# Side-chain substitutions in a minibinder against a cupin domain

A phenylalanine on one loop of the target, a cupin type-2 domain-containing protein from Planctomycetota, lay against both helices of a 64-residue minibinder. The structures and outcomes described here are computed predictions, plausible but unverified by experiment.

Target sequence: MIDLQQLTTDVAALPTETFDWGTLTWLCNSKLSPGAKQTVGLCHIHPGRGNPVHFHPNCEEVLHMLAGTGQHSFEGESIELRAGMTIRIPSGVKHNMTNACNEPIICLIAFNSGERETVFLT

Starting binder: GNELIFSPEDLSEEELEEMVERIYQKMLKVYEENPEDGVVTLEDLKEIKEEMREHFQEKLEQQQ

Computed backbone of the complex, before any changes:
Amino acid sequence: MIDLQQLTTDVAALPTETFDWGTLTWLCNSKLSPGAKQTVGLCHIHPGRGNPVHFHPNCEEVLHMLAGTGQHSFEGESIELRAGMTIRIPSGVKHNMTNACNEPIICLIAFNSGERETVFLT
Amino acid sequence: GNELIFSPEDLSEEELEEMVERIYQKMLKVYEENPEDGVVTLEDLKEIKEEMREHFQEKLEQQQ
């Protein structure tokens, strides 16, 4: 028998990790749903802040902008991302996003591993 | 969180190099499983490996 409640999460009931630059709330991963092959998170970046430069050695990331405008750095390149835009970040590519605006950034992040790995470079 | 974060804290020089190599092998595995991607080259992976090693070494020295 399939237990749909065990496969379902609600952001209102999930813990949020707080940093000086913003927040991360994991919506699905292998800890929340054993056997999951993907990670999905909700990320906020405060006005005037940015997350640390990092890369993921074991998976790629897809980042979709829900609100705000950010400058996404991708190795020696950068691009402005606004609501509705999506970027794919391959494994091993150092990246971060900064919010130079007065509005928060809200984005959805997805990874093709149930347990993403991270190396910080700052 | 629900992720594995690699940190050089409290590692010997030998343990640091083992960690760097392990991380590199994970990136190589992804690279080899996706030969049609074309965005990341083997040289790119070698460069980030060196940058990571240098960063980890600097962090380890700052623990002094």
């Amino acid at each position: 028998m399939i237990d749909l409640q065990q496969l379902t999460t609600d952001v209102a009931a999930l813990p949020t990790e707080t940093f000086d630059w913003g927040t991360l709330t994991w919506l699905c991963n292998s800890k929340l749903s054993p056997g999951a092959k993907q990670t999905v998170g909700l990320c906020h970046i405060h006005p005037g802040r940015g997350n640390p430069v990092h890369f993921h050695p074991n998976c790629e990331e897809v980042l979709h902008m829900l609100a705000g405008t950010g400058q996404h750095s991708f190795e020696g390149e950068s691009i402005e991302l606004r609501a509705g835009m999506t970027i794919r970040i391959p494994s091993g590519v150092k990246h971060n996003m900064t919010n130079a605006c007065n509005e928060p950034i809200i984005c959805l992040i997805a990874f093709n591993s149930g347990e993403r790995e991270t190396v910080f470079l700052t | 969180g629900n992720e594995l974060i690699f940190s050089p804290e409290d590692l010997s020089e030998e343990e640091l190099e083992e960690m760097v190599e392990r991380i590199y092998q994970k990136m190589l595995k992804v690279y080899e499983e996706n030969p049609e991607d074309g965005v990341v080259t083997l040289e790119d992976l070698k460069e980030i490996k060196e940058e990571m090693r240098e960063h980890f070494q600097e962090k380890l020295e700052q623990q002094q």

That phenylalanine, Phe55, met binder Ile23 and Met27 from helix 1 and Ile48 and Met52 from helix 2. The binder's N-terminal loop ran along target Arg116 to Phe120, and the loop between its helices reached target Arg88 and Pro90. Each design was made from, and compared with, the best so far, called the template.

## 1. L4K+F6Y

L4K+F6Y appeared to boost predicted binding. Both binder positions kept their backbone hydrogen bonds to the target, and Lys4 lay against target Glu117 as leucine had. Tyr6 preserved the ring's packing on target Glu117 and Val119 and added a hydrogen bond to Glu117. Either that bond or a positive charge near the glutamate could have helped, but the substitutions were not separated. Both entered the template.

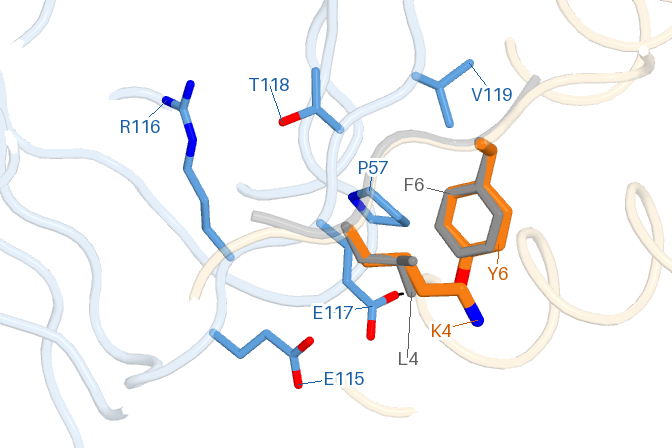
L4K+F6Y near target Arg116 to Val119, with old side chains gray, new ones orange and target residues blue. These views use one predicted model apiece and draw its polar contacts as dashes; some don't hold up in repeat predictions, and the text doesn't count them.

## 2. E51R

Grafting E51R onto the template greatly loosened its modelled grip. Glu51, in binder helix 2, had formed a salt bridge with target Lys94, whereas arginine put like charges together. Binder His55 also lost its backbone hydrogen bonds to the target, and new contacts at binder Asn2 evidently did not compensate.

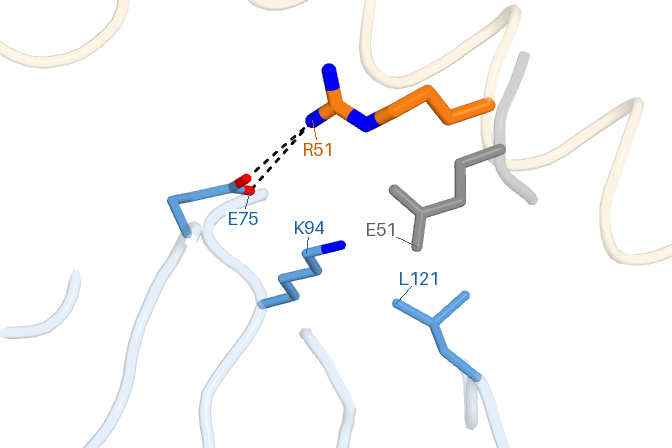
E51R with target Glu75, Lys94 and Leu121.

## 3. I48R

I48R was likely an improvement. Like isoleucine, this helix 2 arginine packed against target Phe55 and Lys94, but it also formed a salt bridge with target Glu75 and a hydrogen bond to the Gly92 backbone. These additions presumably outweighed repulsion from Lys94. Arg48 was carried forward, and the template now held L4K+F6Y+I48R.

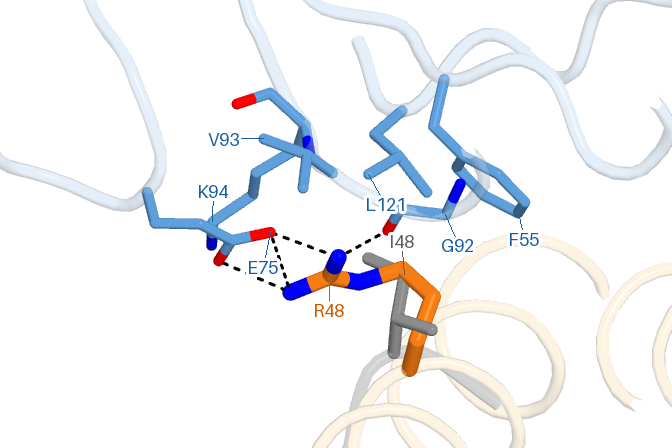
I48R among target Phe55, Glu75, Gly92 and Lys94.

## 4. E3N+I5V

If E3N+I5V were made, binding would probably be little changed. In the binder's N-terminal loop, Asn3 exchanged a salt bridge with target Arg116 for hydrogen bonds to Arg116 and Thr118, and removed a negative charge near target Glu17. Val5 still rested on target Phe120. Gains and losses may have balanced, and the template was retained.

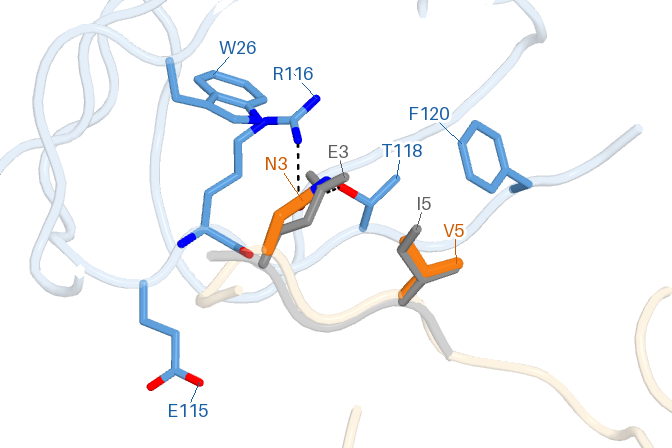
E3N+I5V beside target Arg116, Thr118 and Phe120.

## 5. K59R

K59R left predicted binding about as it was. Lys59, late in binder helix 2, had only grazed target Thr122, and arginine only grazed Phe120. Neither side chain seemed close enough to contribute much.

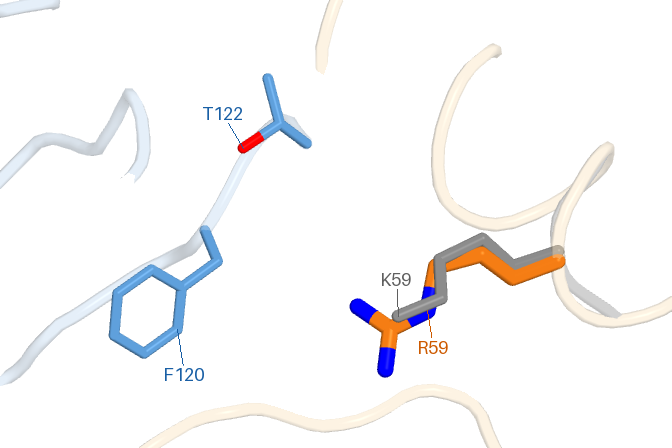
K59R near target Phe120 and Thr122.

## 6. N2P

N2P probably made no difference to binding. Proline kept the binder N-terminus against target Asn29 and Lys31 and also reached Trp26. The added nonpolar contact brought no evident benefit, so Asn2 stayed.

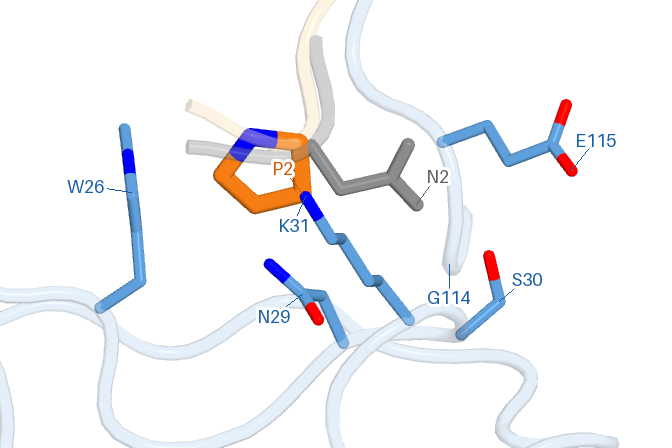
N2P with target Trp26, Asn29 and Lys31.

## 7. E51R

In the model, E51R appeared to compromise binding severely on the Arg48 template too. Repulsion again replaced the salt bridge to target Lys94, and binder Arg48 lost its packing on target Phe55 and Lys94. The same result with either isoleucine or arginine at position 48 pointed to the charge reversal itself.

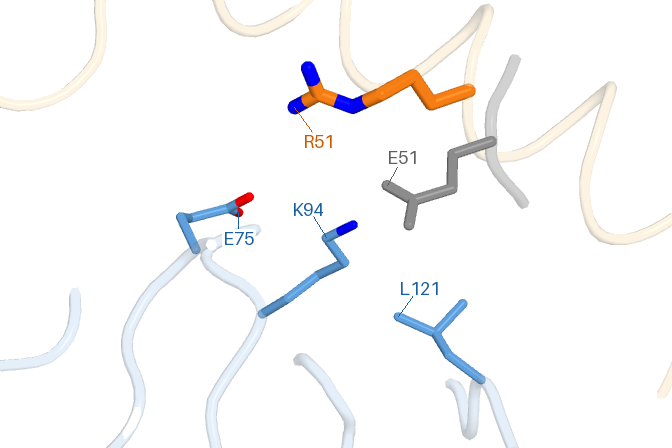
E51R beside target Glu75, Lys94 and Leu121.

## 8. I5V

Introducing I5V alone left the template's predicted grip essentially unchanged. Valine, one carbon smaller than isoleucine, still packed on target Phe120, suggesting that either branched side chain sufficed at this loop position.

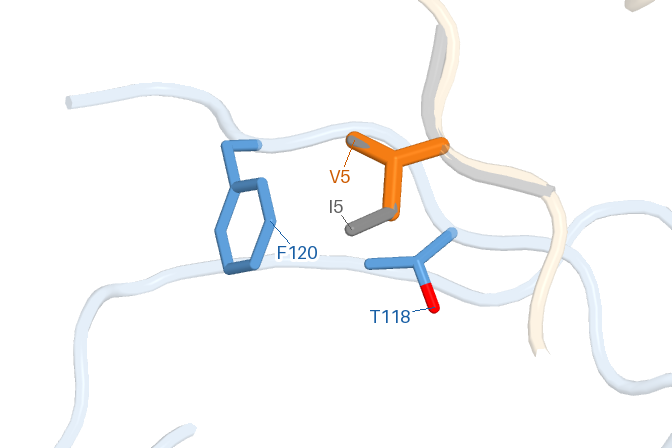
I5V beside target Thr118 and Phe120.

## 9. I23F+R48Q

I23F+R48Q was likely a major setback. The binder could not be placed reliably, so the new contacts were unknown. Binder Ile23 had fitted against target Phe55, Pro57 and Val119, where an aromatic ring might be too bulky. Glutamine could not reproduce the salt bridge from Arg48 to target Glu75. Either substitution, or both, could have been responsible.

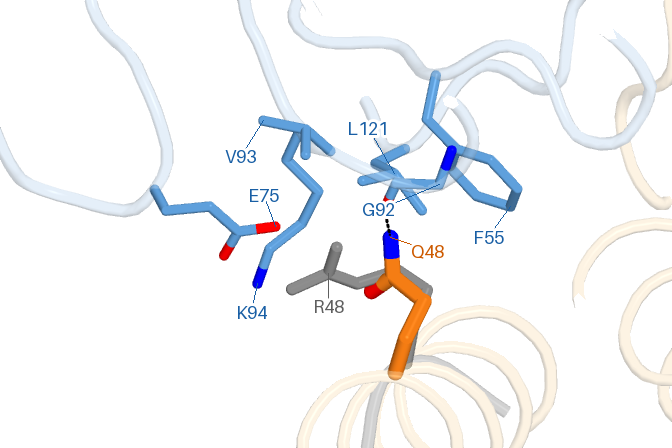
R48Q with target Phe55, Glu75, Gly92 and Lys94.

## 10. G1F+Y6N

With G1F+Y6N, binding would probably be compromised. Binder Gly1 had no stable contact, and phenylalanine merely brushed target Lys31. Asn6 kept the hydrogen bonds to target Glu117 and Thr118 and the contact with Val119, but no longer packed on Glu117. Farther away, binder Met52 lost contact with target Phe55. Removing the tyrosine ring was a plausible cause, though it was not isolated.

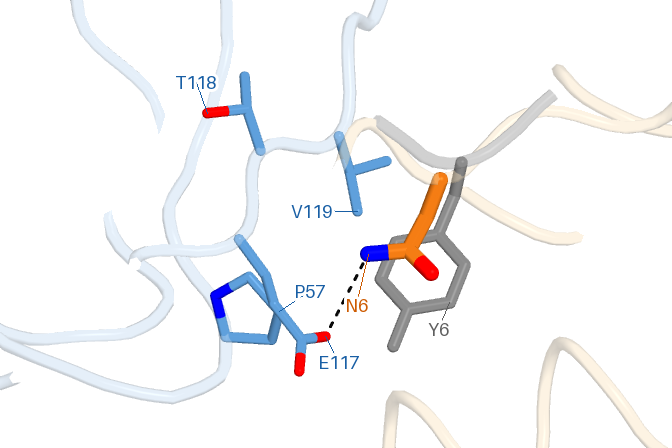
Y6N with target Glu117, Thr118 and Val119.

## 11. E3N+H55V

The computed effect of E3N+H55V on binding was negligible. Binder Asn3 again traded its salt bridge for hydrogen bonds to target Arg116 and Thr118. In helix 2, Val55 still packed on target Leu121, but lacked the histidine's hydrogen bond to that residue's backbone and its contact with Thr122. Both binder positions seemed tolerant.

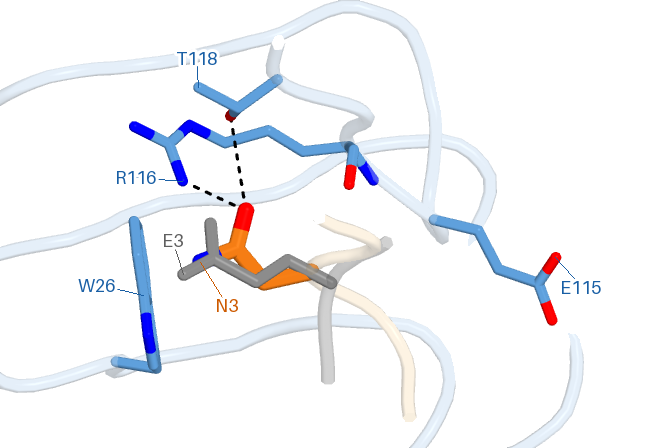
E3N beside target Arg116 and Thr118.

## 12. D37V+V40H

D37V+V40H probably impaired binding substantially. In the loop between the binder's helices, Val37 gave up the salt bridge to target Arg88. His40 left target Pro90, where valine had packed, for Gly92 and Val93, and formed a hydrogen bond with Glu75. The new contacts apparently could not replace the old, although each substitution's share was unresolved.

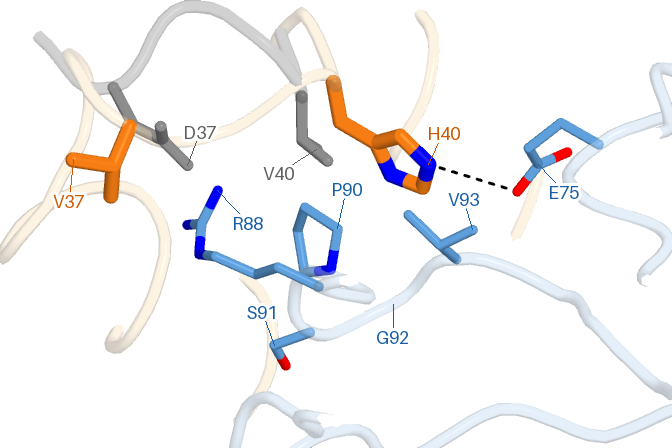
D37V+V40H near target Glu75, Arg88, Pro90 and Val93.

## 13. M52S

According to the predictions, M52S appeared to be neutral. Met52, in binder helix 2, had packed on target Phe55 and Val119, which the short, polar serine scarcely reached. Binder Ile23 also lost contact with target Pro57. The contacts did not explain why these losses were tolerated, and methionine was kept.

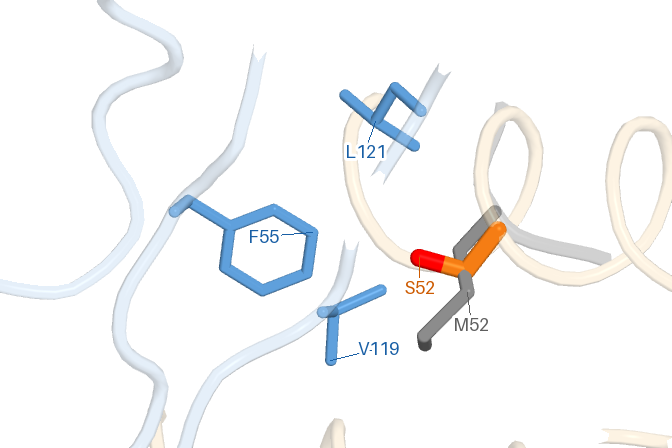
M52S with target Phe55, Val119 and Leu121.

## 14. H55V

Placing H55V alone on the template left its modelled grip much the same. Valine again retained only the packing on target Leu121, so the histidine's hydrogen bond seemed dispensable. Binder Glu51 packed less against target Lys94 but kept its salt bridge.

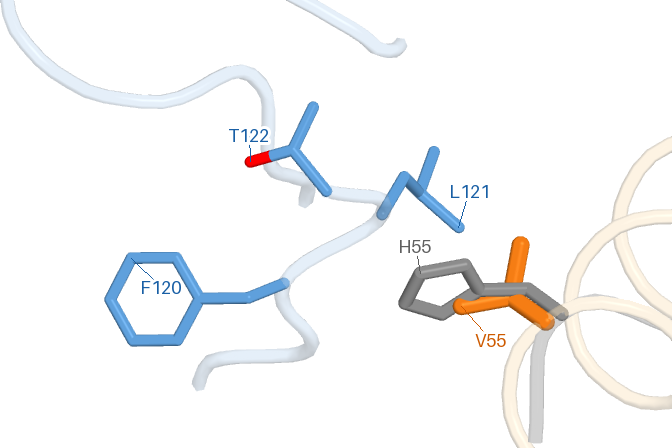
H55V beside target Leu121 and Thr122.

## 15. D37R

D37R was likely a setback. The loop aspartate had paired with target Arg88, whereas arginine found no lasting partner, and binder Val39 lost contact with target Pro90. Binder Glu36 took over the salt bridge, but came near the similarly charged target Glu60. As with design 12, the result suggested that position 37 was best left acidic.

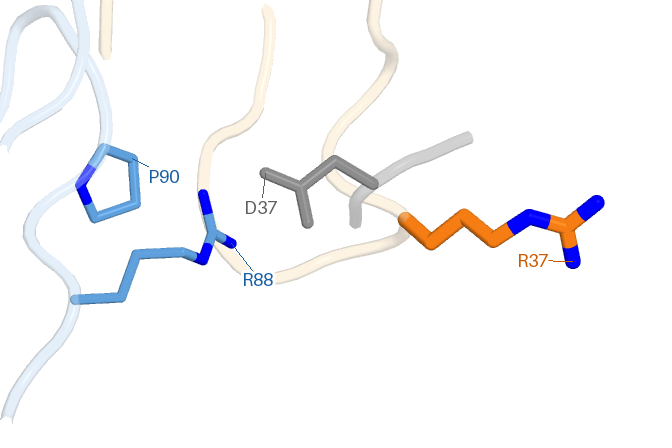
D37R near target Arg88 and Pro90.

## 16. R48V+H55V

Were R48V+H55V made, binding would probably suffer. Binder Val48 still packed on target Phe55 and Lys94, but lost the salt bridge to Glu75 and the hydrogen bond to Gly92. Binder Val55 behaved as before. Because H55V alone had been neutral, the decline most likely came from position 48, consistent with design 3.

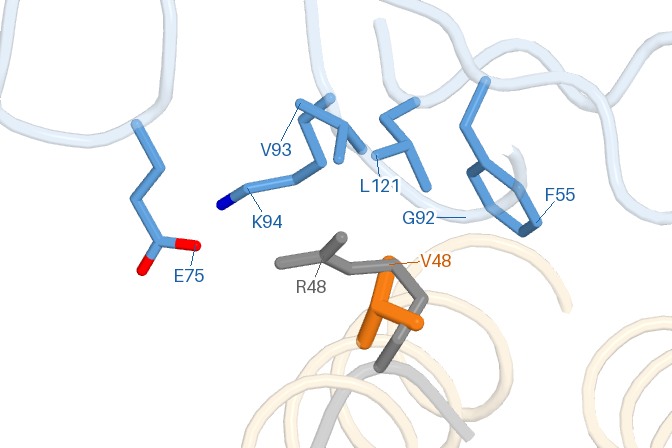
R48V among target Phe55, Glu75, Gly92 and Lys94.

## 17. E51Y+M52F

E51Y+M52F weakened predicted binding sharply. Binder Tyr51 packed on target Leu121 instead of pairing with Lys94, while Phe52 touched target Phe55 but no longer Val119. Binder Arg48 also lost its packing on target Phe55 and Lys94. The missing salt bridge echoed both E51R designs, although crowding by two adjacent rings could have contributed.

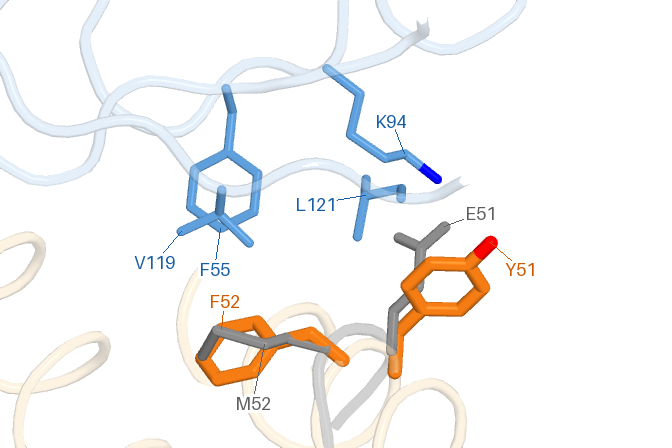
E51Y+M52F with target Phe55, Lys94, Val119 and Leu121.

## The final design and the preferences of the site

The best binder was design 3, carrying L4K+F6Y+I48R. It was predicted to bind far better than the starting sequence, and its interface was modelled with confidence.

Final binder: GNEKIYSPEDLSEEELEEMVERIYQKMLKVYEENPEDGVVTLEDLKERKEEMREHFQEKLEQQQ

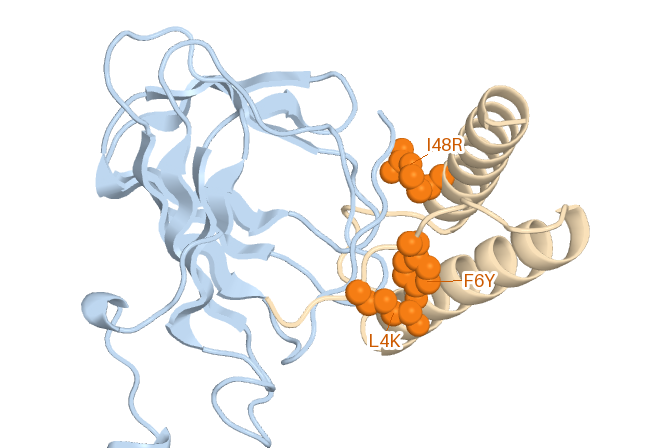
The final complex, with the target pale blue, the binder pale orange and side chains that differ from the start as orange spheres.

The predictions favored matched charges around a nonpolar center. The binder did best with glutamate at 51 facing target Lys94, aspartate at 37 facing Arg88, and arginine at 48, long enough to pack on target Phe55 while reaching Glu75 and Gly92. Binder Ile23 and Met27 covered target Phe55 and Pro57, and Val39 and Val40 rested on Pro90, although none of these four was varied alone. In the N-terminal loop, the favored pair was Lys4 and Tyr6, with backbone hydrogen bonds to target Arg116 and Thr118 and the tyrosine ring against Glu117 and Val119.

Binder positions 2, 3, 5, 52, 55 and 59 each accepted a substitution with little predicted effect. The changes most clearly disfavored were positive charge at 51 or 37 and a short nonpolar side chain at 48. Larger rings at 23, 40 or 52 and removal of the ring at 6 also warranted caution, although each was seen only alongside another substitution.